The target was an NTP pyrophosphohydrolase MazG-like domain-containing protein.

Target sequence: MTIKQAQQWVHEAWKKSPKQGISERDELLFLLEEIGEVARAIRILNGNKPGAKLEDELEKEFGDILLSLLTLANRYSIDLEKGFAKTKASVEARYVVGPK

Starting antibody Fv: VH: QVQLPESGPRLVKPSETLSLTCSVSGESVINDDYAWTWIRQHPGKGLEWIGNIVFNGLTNYSPSLKTRLTISIDTSKNQFYLRLNSATAADTAVYYCARAYIGALGFFRFSYSMDVWGQGTTVTVSS VL: DIVMTQSPLSLPVTPGEPASISCRSSQSVRFKRRHNFLDWYLQKPGQSPQLLIYLASNRFSGVPDRFSGSGSGTYFTLKISRVEAEDVGVYYCMQNFEFPLTFGQGTKVEIK

A model of the two together, with the target as the first chain:
Amino acid sequence: MTIKQAQQWVHEAWKKSPKQGISERDELLFLLEEIGEVARAIRILNGNKPGAKLEDELEKEFGDILLSLLTLANRYSIDLEKGFAKTKASVEARYVVGPK
Amino acid sequence: QVQLPESGPRLVKPSETLSLTCSVSGESVINDDYAWTWIRQHPGKGLEWIGNIVFNGLTNYSPSLKTRLTISIDTSKNQFYLRLNSATAADTAVYYCARAYIGALGFFRFSYSMDVWGQGTTVTVSS
Amino acid sequence: DIVMTQSPLSLPVTPGEPASISCRSSQSVRFKRRHNFLDWYLQKPGQSPQLLIYLASNRFSGVPDRFSGSGSGTYFTLKISRVEAEDVGVYYCMQNFEFPLTFGQGTKVEIK
């Protein structure tokens, strides 16, 4: 599945949402909460945080962050593949110019 | 001031279709803050959630009733409906319609709290 | 389906005294460590149910502050700090974590 395909899937899934009028602020807060879940999972896995067994599968938590980001990007009509291509080109330019 | 009177036949013969109407006043059925819900209560028993419908026609049905159940909405009349095919004596109950507030608590994660209820209508399935 | 189990099923009370009702779910109804998808409803004699508590601990508008909800995950409690005569009826917990939405069996609260 490409980033473009994932964005389209989220777009179609959102059309079936029981509620459409969710604020941009709330969506951003939801993303921040997903990032927090990854941080918690990492601390539990490293033995740095005691806790009951919860949803601690790290792959799923990263998937939840990706879902959140895809949803936010769709809200602003952002093409994430194009955006990432720009970032990749910028990194490659610094990498080629830098330590060569 | 939101009101949800239920209406429909009080007596249904076995094998016939149980049909009820919920007339919504004080709130639009196309408001995407709410799900429009049917709940029933068998004689001397507790509450059983039947299903709901939202502004865009999306429905969720109790698995035990799904094969016989249709919930629909008429936006022009501001009403929503319950149809339960092939009625049996086990369908005898008080039927409530309710408005459920939809709380968005995460991406694709919603709560449903029934904050307004109709007065209830008794339906008896008997020959 | 998530099974909701209430205890006790019958609760005779004396006005002015506290009351407590418990509700246990067959699986966690907690999302992201913050949101417990658990409501409490009261059905007074001859009336429709009414919402008391949503998301485990939030009082619905107009509900007296003698009602409080607590708990997390699979175990929840509704407390009435000082029971009044108008508090009689059947109390139901309900999970709205996943469909179908499911209620507990009800706890009948009545005056001794």
């Amino acid at each position: 599945m490409t980033i473009k395909q994932a964005q389209q899937w989220v777009h179609e899934a959102w059309k079936k949402s029981p509620k459409q009028g969710i604020s941009e602020r709330d969506e951003l807060l939801f993303l921040l909460e997903e990032i927090g879940e990854v941080a918690r999972a990492i601390r539990i896995l490293n033995g740095n945080k005691p806790g009951a067994k919860l949803e601690d599968e790290l792959e799923k938590e990263f998937g939840d962050i990706l879902l959140s980001l895809l949803t936010l990007a769709n809200r602003y009509s952002i093409d994430l593949e194009k955006g990432f291509a720009k970032t990749k080109a910028s990194v490659e330019a610094r990498y080629v110019v830098g330590p060569k | 001031q939101v009101q949800l009177p239920e209406s429909g036949p009080r007596l249904v013969k076995p094998s016939e279709t149980l049909s009820l109407t919920c007339s919504v006043s004080g709130e639009s059925v196309i408001n995407d803050d709410y799900a429009w819900t049917w709940i029933r209560q068998h004689p001397g028993k507790g509450l059983e959630w039947i299903g709901n419908i939202v502004f865009n026609g999306l429905t969720n049905y109790s698995p035990s009733l799904k094969t016989r159940l249709t919930i629909s909405i008429d936006t022009s009349k501001n009403q929503f409906y319950l149809r339960l095919n092939s009625a049996t004596a086990a369908d005898t109950a008080v039927y409530y319609c309710a408005r459920a507030y939809i709380g968005a608590l995460g991406f694709f994660r919603f709560s449903y709290s029934m904050d307004v209820w109709g007065q209830g209508t008794t339906v008896t399935v008997s020959s | 389906d998530i099974v909701m189990t209430q205890s006790p099923l019958s609760l005779p009370v004396t006005p002015g005294e506290p009351a407590s009702i418990s509700c246990r779910s067959s699986q966690s109804v907690r999302f992201k460590r913050r949101h417990n998808f658990l409501d409490w409803y009261l059905q007074k004699p001859g009336q429709s149910p009414q919402l008391l508590i949503y998301l485990a601990s939030n009082r619905f508008s107009g509900v007296p502050d003698r009602f409080s909800g607590s708990g997390s995950g699979t175990y929840f409690t509704l407390k009435i700090s000082r029971v009044e005569a108008e508090d009689v009826g059947v109390y139901y917990c309900m999970q709205n974590f996943e469909f179908p939405l499911t209620f507990g069996q009800g706890t009948k609260v009545e005056i001794k």

All structures and effects on binding described here were predicted computationally, and none was measured at the bench.

The first mutant combined H:Ala104Met with L:Arg33Lys, and predicted binding was essentially unchanged. (H: and L: mark the antibody's heavy and light chains, each numbered sequentially; residues without a prefix are the target's.) In CDR-H3, alanine had rested against Ile22, whereas methionine also reached Trp14, Lys19 and Phe30. In CDR-L1, lysine stayed against Arg40 and formed a salt bridge with Glu57. These additions brought no net benefit, so the starting antibody remained the parent, the best design so far and the basis for the next mutant.

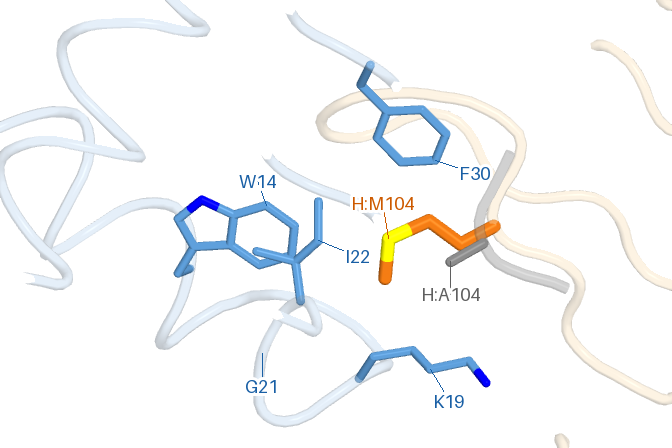
H:Ala104Met among Trp14, Lys19, Ile22 and Phe30, with the old side chain in gray, the new one in orange and target residues in blue. These views use one predicted model apiece and draw its polar contacts as dashes; the description keeps to bonds found in a majority of the models.

H:Phe107Ile was predicted to be advantageous. The phenylalanine, in CDR-H3, had lain against Glu27, Phe30, Leu31, Ser68 and Thr71. Isoleucine gave up Glu27 and Leu31 but reached Leu67, while L:Arg34 gained a salt bridge to Glu34. A compact hydrophobic side chain probably fitted this helical surface more easily than an aromatic ring. This mutant became the parent.

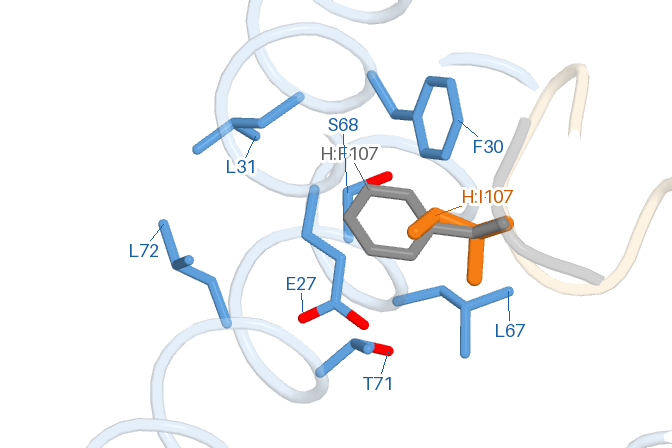
H:Phe107Ile with Glu27, Phe30, Leu31, Leu67, Ser68 and Thr71.

Pairing H:Leu105Thr with H:Phe108Tyr reduced predicted binding. Position 105 only grazed Phe30 and Glu33 with either side chain. H:Phe108, however, had nestled against Ala13, Trp14 and Leu67, and of these the tyrosine retained only Leu67; H:Phe110 also lost Lys19. A hydroxyl group may have been unwelcome in this nonpolar patch, although the changes were not separated. Neither was kept.

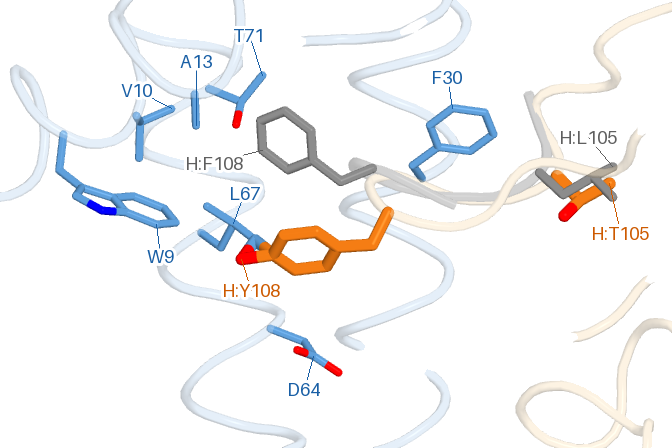
H:Phe108Tyr and H:Leu105Thr near Val10, Ala13, Phe30 and Leu67.

H:Leu58Met, in CDR-H2, was predicted to be tolerated. Leucine had leaned on Pro18, whereas methionine lay against Lys16, and H:Phe55 picked up the Pro18 contact. The salt bridge from L:Arg34 to Glu34 disappeared. One nonpolar contact had seemingly been traded for another, and the parent was retained.

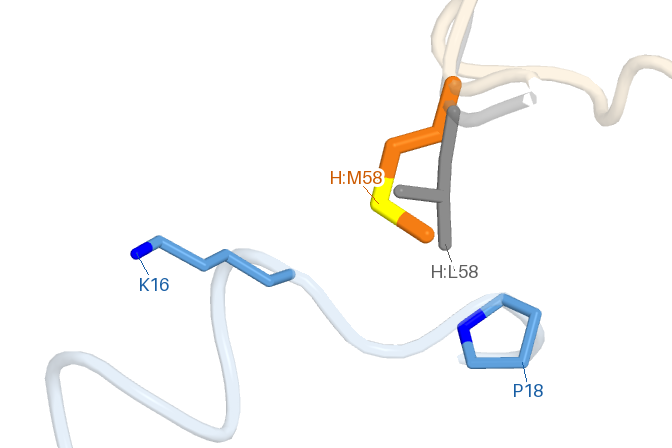
H:Leu58Met beside Lys16 and Pro18.

With H:Phe108Tyr and L:Lys32Tyr together, predicted binding was reduced. The heavy-chain tyrosine kept Trp14 and Leu67 but lost Ala13. L:Lys32 had formed salt bridges with Glu34, Glu61 and Asp64, which its replacement exchanged for a hydrogen bond to Glu34 and packing along Glu33, Glu34 and Glu37. Removing a positive charge from so acidic a site was a plausible cost, though H:Phe108Tyr had now appeared in both weaker mutants. The pair was discarded.

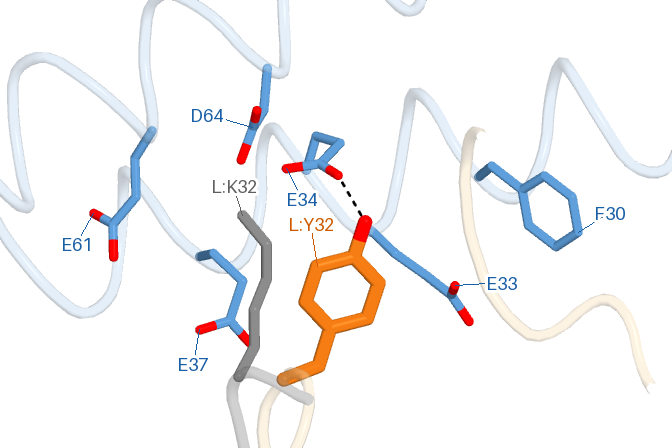
L:Lys32Tyr with Glu33, Glu34, Glu37, Glu61 and Asp64.

The combination of H:Phe55Trp and H:Phe110His was predicted to be damaging. Tryptophan preserved the contact with Gln20 and added a hydrogen bond to the Pro18 backbone. H:Phe110 had covered Pro18, Lys19 and Ile22 in a target loop, but the smaller, more polar histidine touched only Pro18. That lost packing may have outweighed the new bond, and the parent stood.

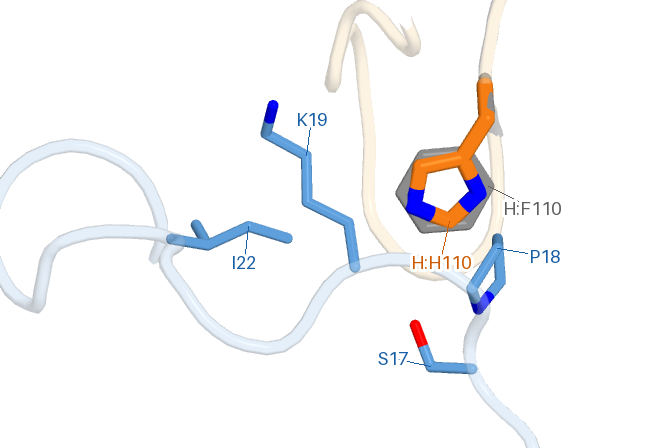
H:Phe110His near Pro18, Lys19 and Ile22.

Predicted binding was about the same after L:Asn96Ser. Neither side chain at this CDR-L3 position engaged the target consistently. The bridge between L:Arg34 and Glu34 was again lost without evident cost, which suggested that it mattered little. The change was not adopted at this step.

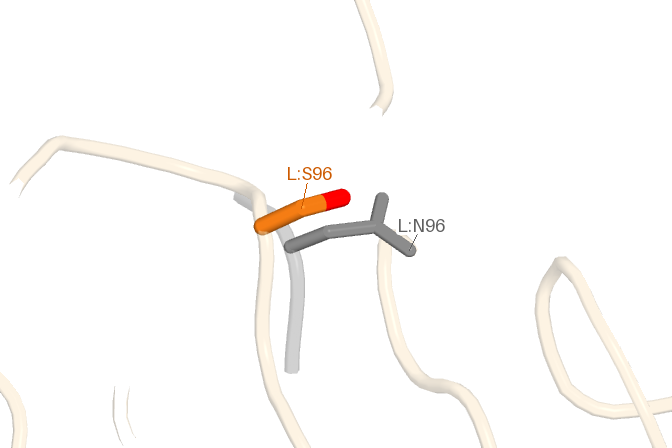
L:Asn96Ser, with no target residue near enough to be drawn.

Introducing H:Gly103Glu and H:Gly106Arg improved predicted binding. Position 103 had no lasting contact before or after. Glycine 106 of the heavy chain had merely brushed Phe30, whereas arginine lay along Phe30, Glu33 and Glu34 and formed salt bridges with Glu33, Glu34 and Glu37, as L:Arg34 lost its own bridges there. H:Ala104 also reached Phe30, and H:Ile107 reached Trp14. Arginine's aliphatic stem and charged tip suited an aromatic ring bordered by acids, making it the likelier contributor, although it was not tested alone. Both changes were carried into the new parent.

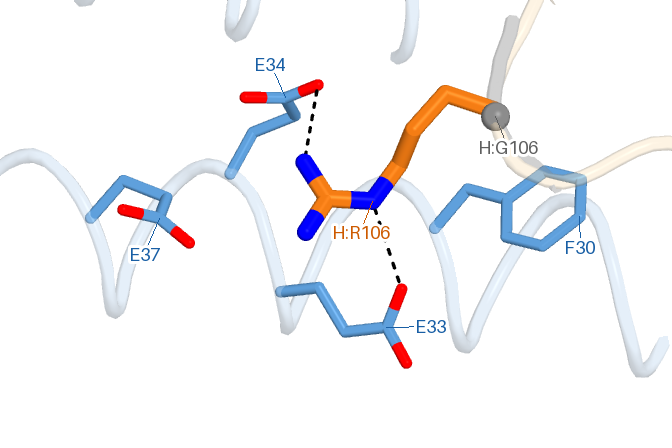
H:Gly106Arg with Phe30, Glu33, Glu34 and Glu37.

A mutant carrying H:Asp32Gln, H:Asp33Gly, H:Arg106His and H:Ile107Phe had greatly reduced predicted binding. In CDR-H1, H:Asp32 had hydrogen-bonded to the backbone of Gln20 and Gly21, and H:Asp33 had paired with Lys19; their replacements made only glancing contact. Histidine kept Phe30 and hydrogen-bonded to Glu34 but formed no salt bridges, while phenylalanine exchanged Leu67 for Glu27. Losing charge pairs at both the loop and the acidic helix could explain the size of the drop. The mutant was rejected.

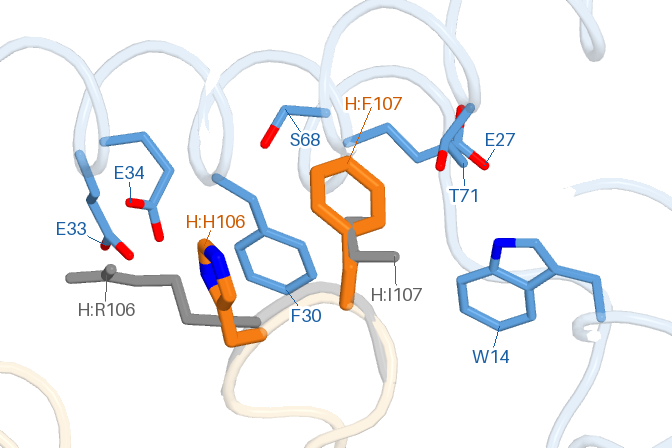
H:Ile107Phe and H:Arg106His with Trp14, Glu27, Phe30, Glu33 and Glu34.

H:Phe110Asp together with L:Arg33Tyr was predicted to be severely damaging. Aspartate abandoned Lys19 and Ile22 and scarcely met Pro18. Tyrosine removed a positive charge from beside Arg40, spread over Glu37, Arg40, Ile44 and Glu55, and made a backbone hydrogen bond to Glu55. Since the light chain gained contacts, the missing ring at H:110 was the more probable cause, in keeping with the earlier histidine mutant. Neither change went forward.

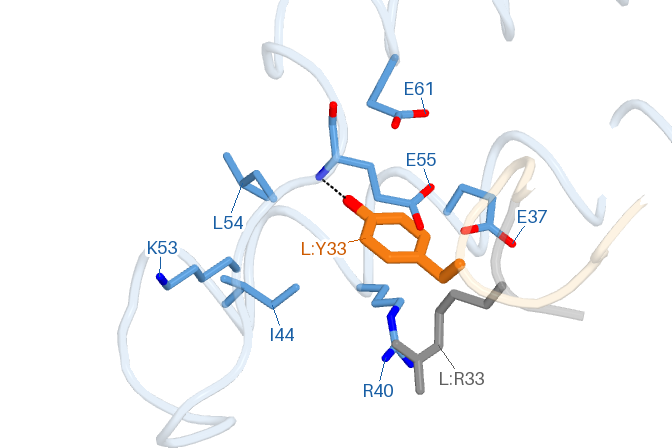
L:Arg33Tyr with Glu37, Arg40, Ile44 and Glu55.

Predicted binding was also sharply reduced by H:Ala104Pro with H:Leu105Pro. H:Pro104 kept Ile22 and traded Phe30 for Lys19, position 105 stayed peripheral, and H:Ile107 lost Ser68. These small shifts did not account for so large an effect. Consecutive prolines may have strained the CDR-H3 backbone, and the parent was left as it was.

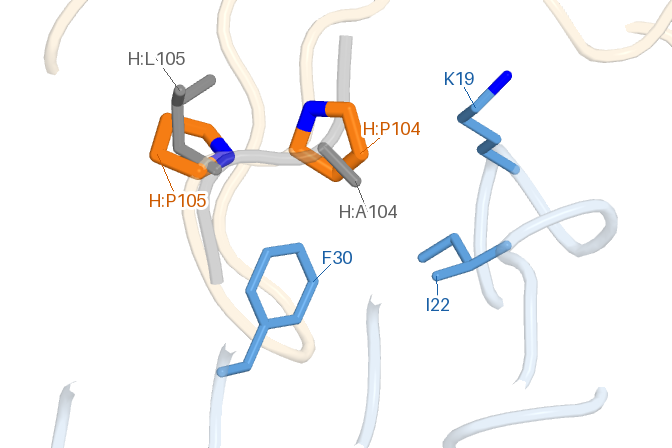
H:Ala104Pro and H:Leu105Pro near Lys19, Ile22 and Phe30.

The changes H:Arg106Gly and H:Ile107Pro were jointly predicted to be damaging. Glycine surrendered the salt bridges to Glu33, Glu34 and Glu37, although L:Arg34 recovered one with Glu33. Proline held Phe30, Leu67 and Ser68 but not Trp14 or Thr71. The loss of arginine offered the simplest explanation, leaving the effect of proline uncertain, and the mutant was set aside.

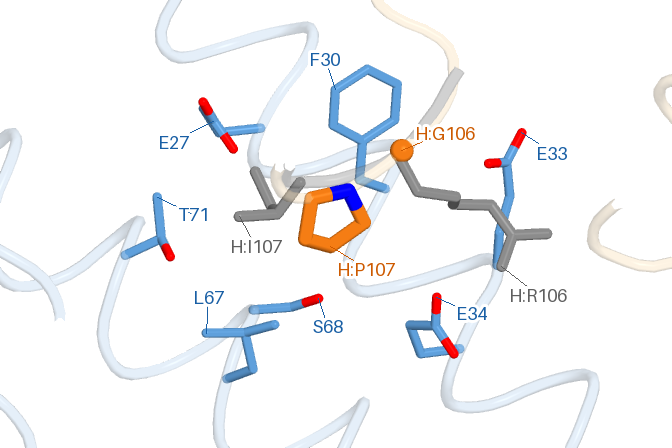
H:Ile107Pro and H:Arg106Gly with Phe30, Glu33, Glu34, Leu67, Ser68 and Thr71.

When H:Leu105Arg was combined with H:Arg106Asn, predicted binding was much reduced. Asparagine offered only a hydrogen bond to Glu34, and the new arginine, like the leucine before it, hardly engaged Phe30 or Glu33. H:Ile107 also lost Leu67. A positive charge on this loop apparently helped only when placed where it could reach the acids. The parent was kept.

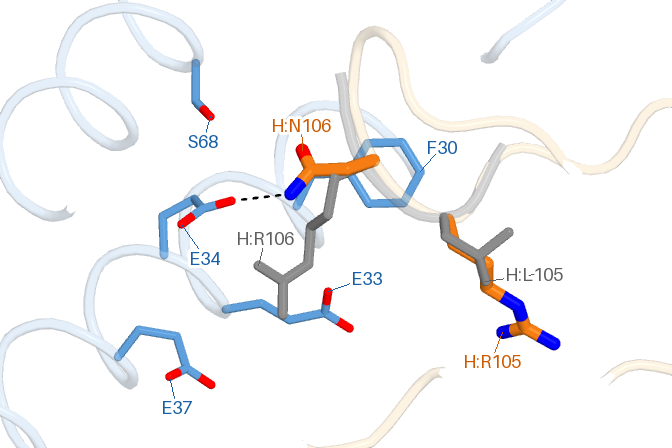
H:Arg106Asn and H:Leu105Arg near Phe30, Glu33, Glu34 and Glu37.

Together, H:Val54Asp, H:Leu58Asn, H:Ile107Pro and L:Asn96Ser were predicted to be advantageous. In CDR-H2, aspartate stayed against Pro18 as valine had, asparagine exchanged its predecessor's Pro18 contact for a hydrogen bond to the Lys16 backbone, and H:Asn56 gained one to the Lys15 backbone. Proline lost Trp14 but retained Phe30, Leu67, Ser68 and Thr71, while H:Arg106 gave up its bridge to Glu37. The serine, neutral on its own earlier, remained clear of the target. The new backbone bonds and a stiffer CDR-H3 may each have helped, but no single change could be credited. All four entered the new parent.

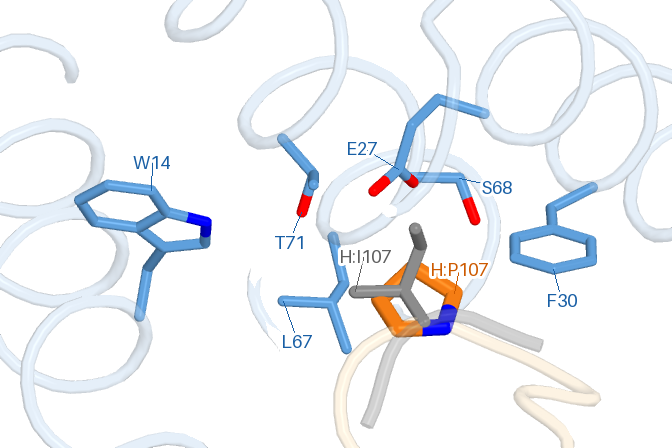
H:Ile107Pro with Trp14, Phe30, Leu67, Ser68 and Thr71.

H:Ala104Asp with H:Pro107Glu was predicted to be highly damaging. Aspartate lost the packing that alanine had made with Ile22 and Phe30. Glutamate left Phe30, Ser68 and Thr71 and, despite a salt bridge to Lys60, sat close to the like charges of Glu34 and Asp64. H:Phe108 also lost Val10. Carboxylates seemed ill suited to a hydrophobic surface ringed by acids, and both changes were dropped.

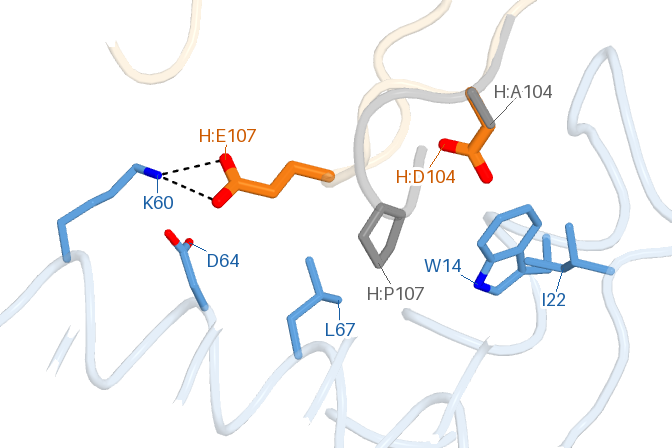
H:Pro107Glu and H:Ala104Asp with Trp14, Ile22, Lys60, Asp64 and Leu67, the old binder being overlaid on the new pose.

The best design overall therefore differed from the starting antibody by H:Val54Asp, H:Leu58Asn, H:Gly103Glu, H:Gly106Arg, H:Phe107Pro and L:Asn96Ser. Its predicted binding was greatly improved, and its interface was modelled with confidence.

Final sequence: VH: QVQLPESGPRLVKPSETLSLTCSVSGESVINDDYAWTWIRQHPGKGLEWIGNIDFNGNTNYSPSLKTRLTISIDTSKNQFYLRLNSATAADTAVYYCARAYIEALRPFRFSYSMDVWGQGTTVTVSS VL: DIVMTQSPLSLPVTPGEPASISCRSSQSVRFKRRHNFLDWYLQKPGQSPQLLIYLASNRFSGVPDRFSGSGSGTYFTLKISRVEAEDVGVYYCMQSFEFPLTFGQGTKVEIK

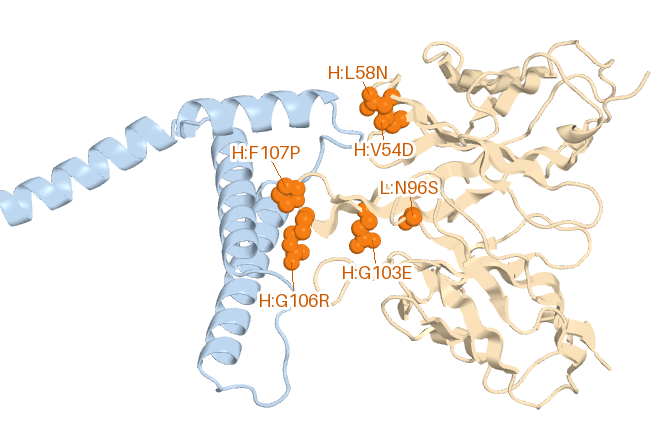
The whole final complex, with the target in pale blue, the binder in pale orange and the side chains that differ from the start as orange spheres.

Taken together, the predictions favored a binder that matched three features of the target. The largely hydrophobic surface around Trp14, Ile22, Phe30 and Leu67 was best met by a compact nonpolar residue at H:107 (isoleucine or proline), phenylalanine at H:108 and alanine at H:104, where methionine was also tolerated. The acidic patch called for long, positive side chains, with H:Arg106 facing Glu33 and Glu34 and L:Lys32 facing Glu34, Glu61 and Asp64. The loop from Lys15 to Ile22 was held by H:Phe55, H:Ile102 and H:Phe110 against Pro18 and its neighbors, by H:Asp33 paired with Lys19, and by backbone hydrogen bonds from the short polar side chains of H:Asp32, H:Asn56 and H:Asn58.

The predictions disfavored mutants that removed the positive charge at H:106 or L:32, made H:108 or H:110 more polar, stripped the CDR-H1 aspartates, or placed acids at H:104 and H:107 or prolines at H:104 and H:105. Because these changes all came in combinations, their individual costs remained inferences. Added contacts alone did not ensure better predicted binding; the favored designs brought complementary charge while preserving the hydrophobic packing beside it.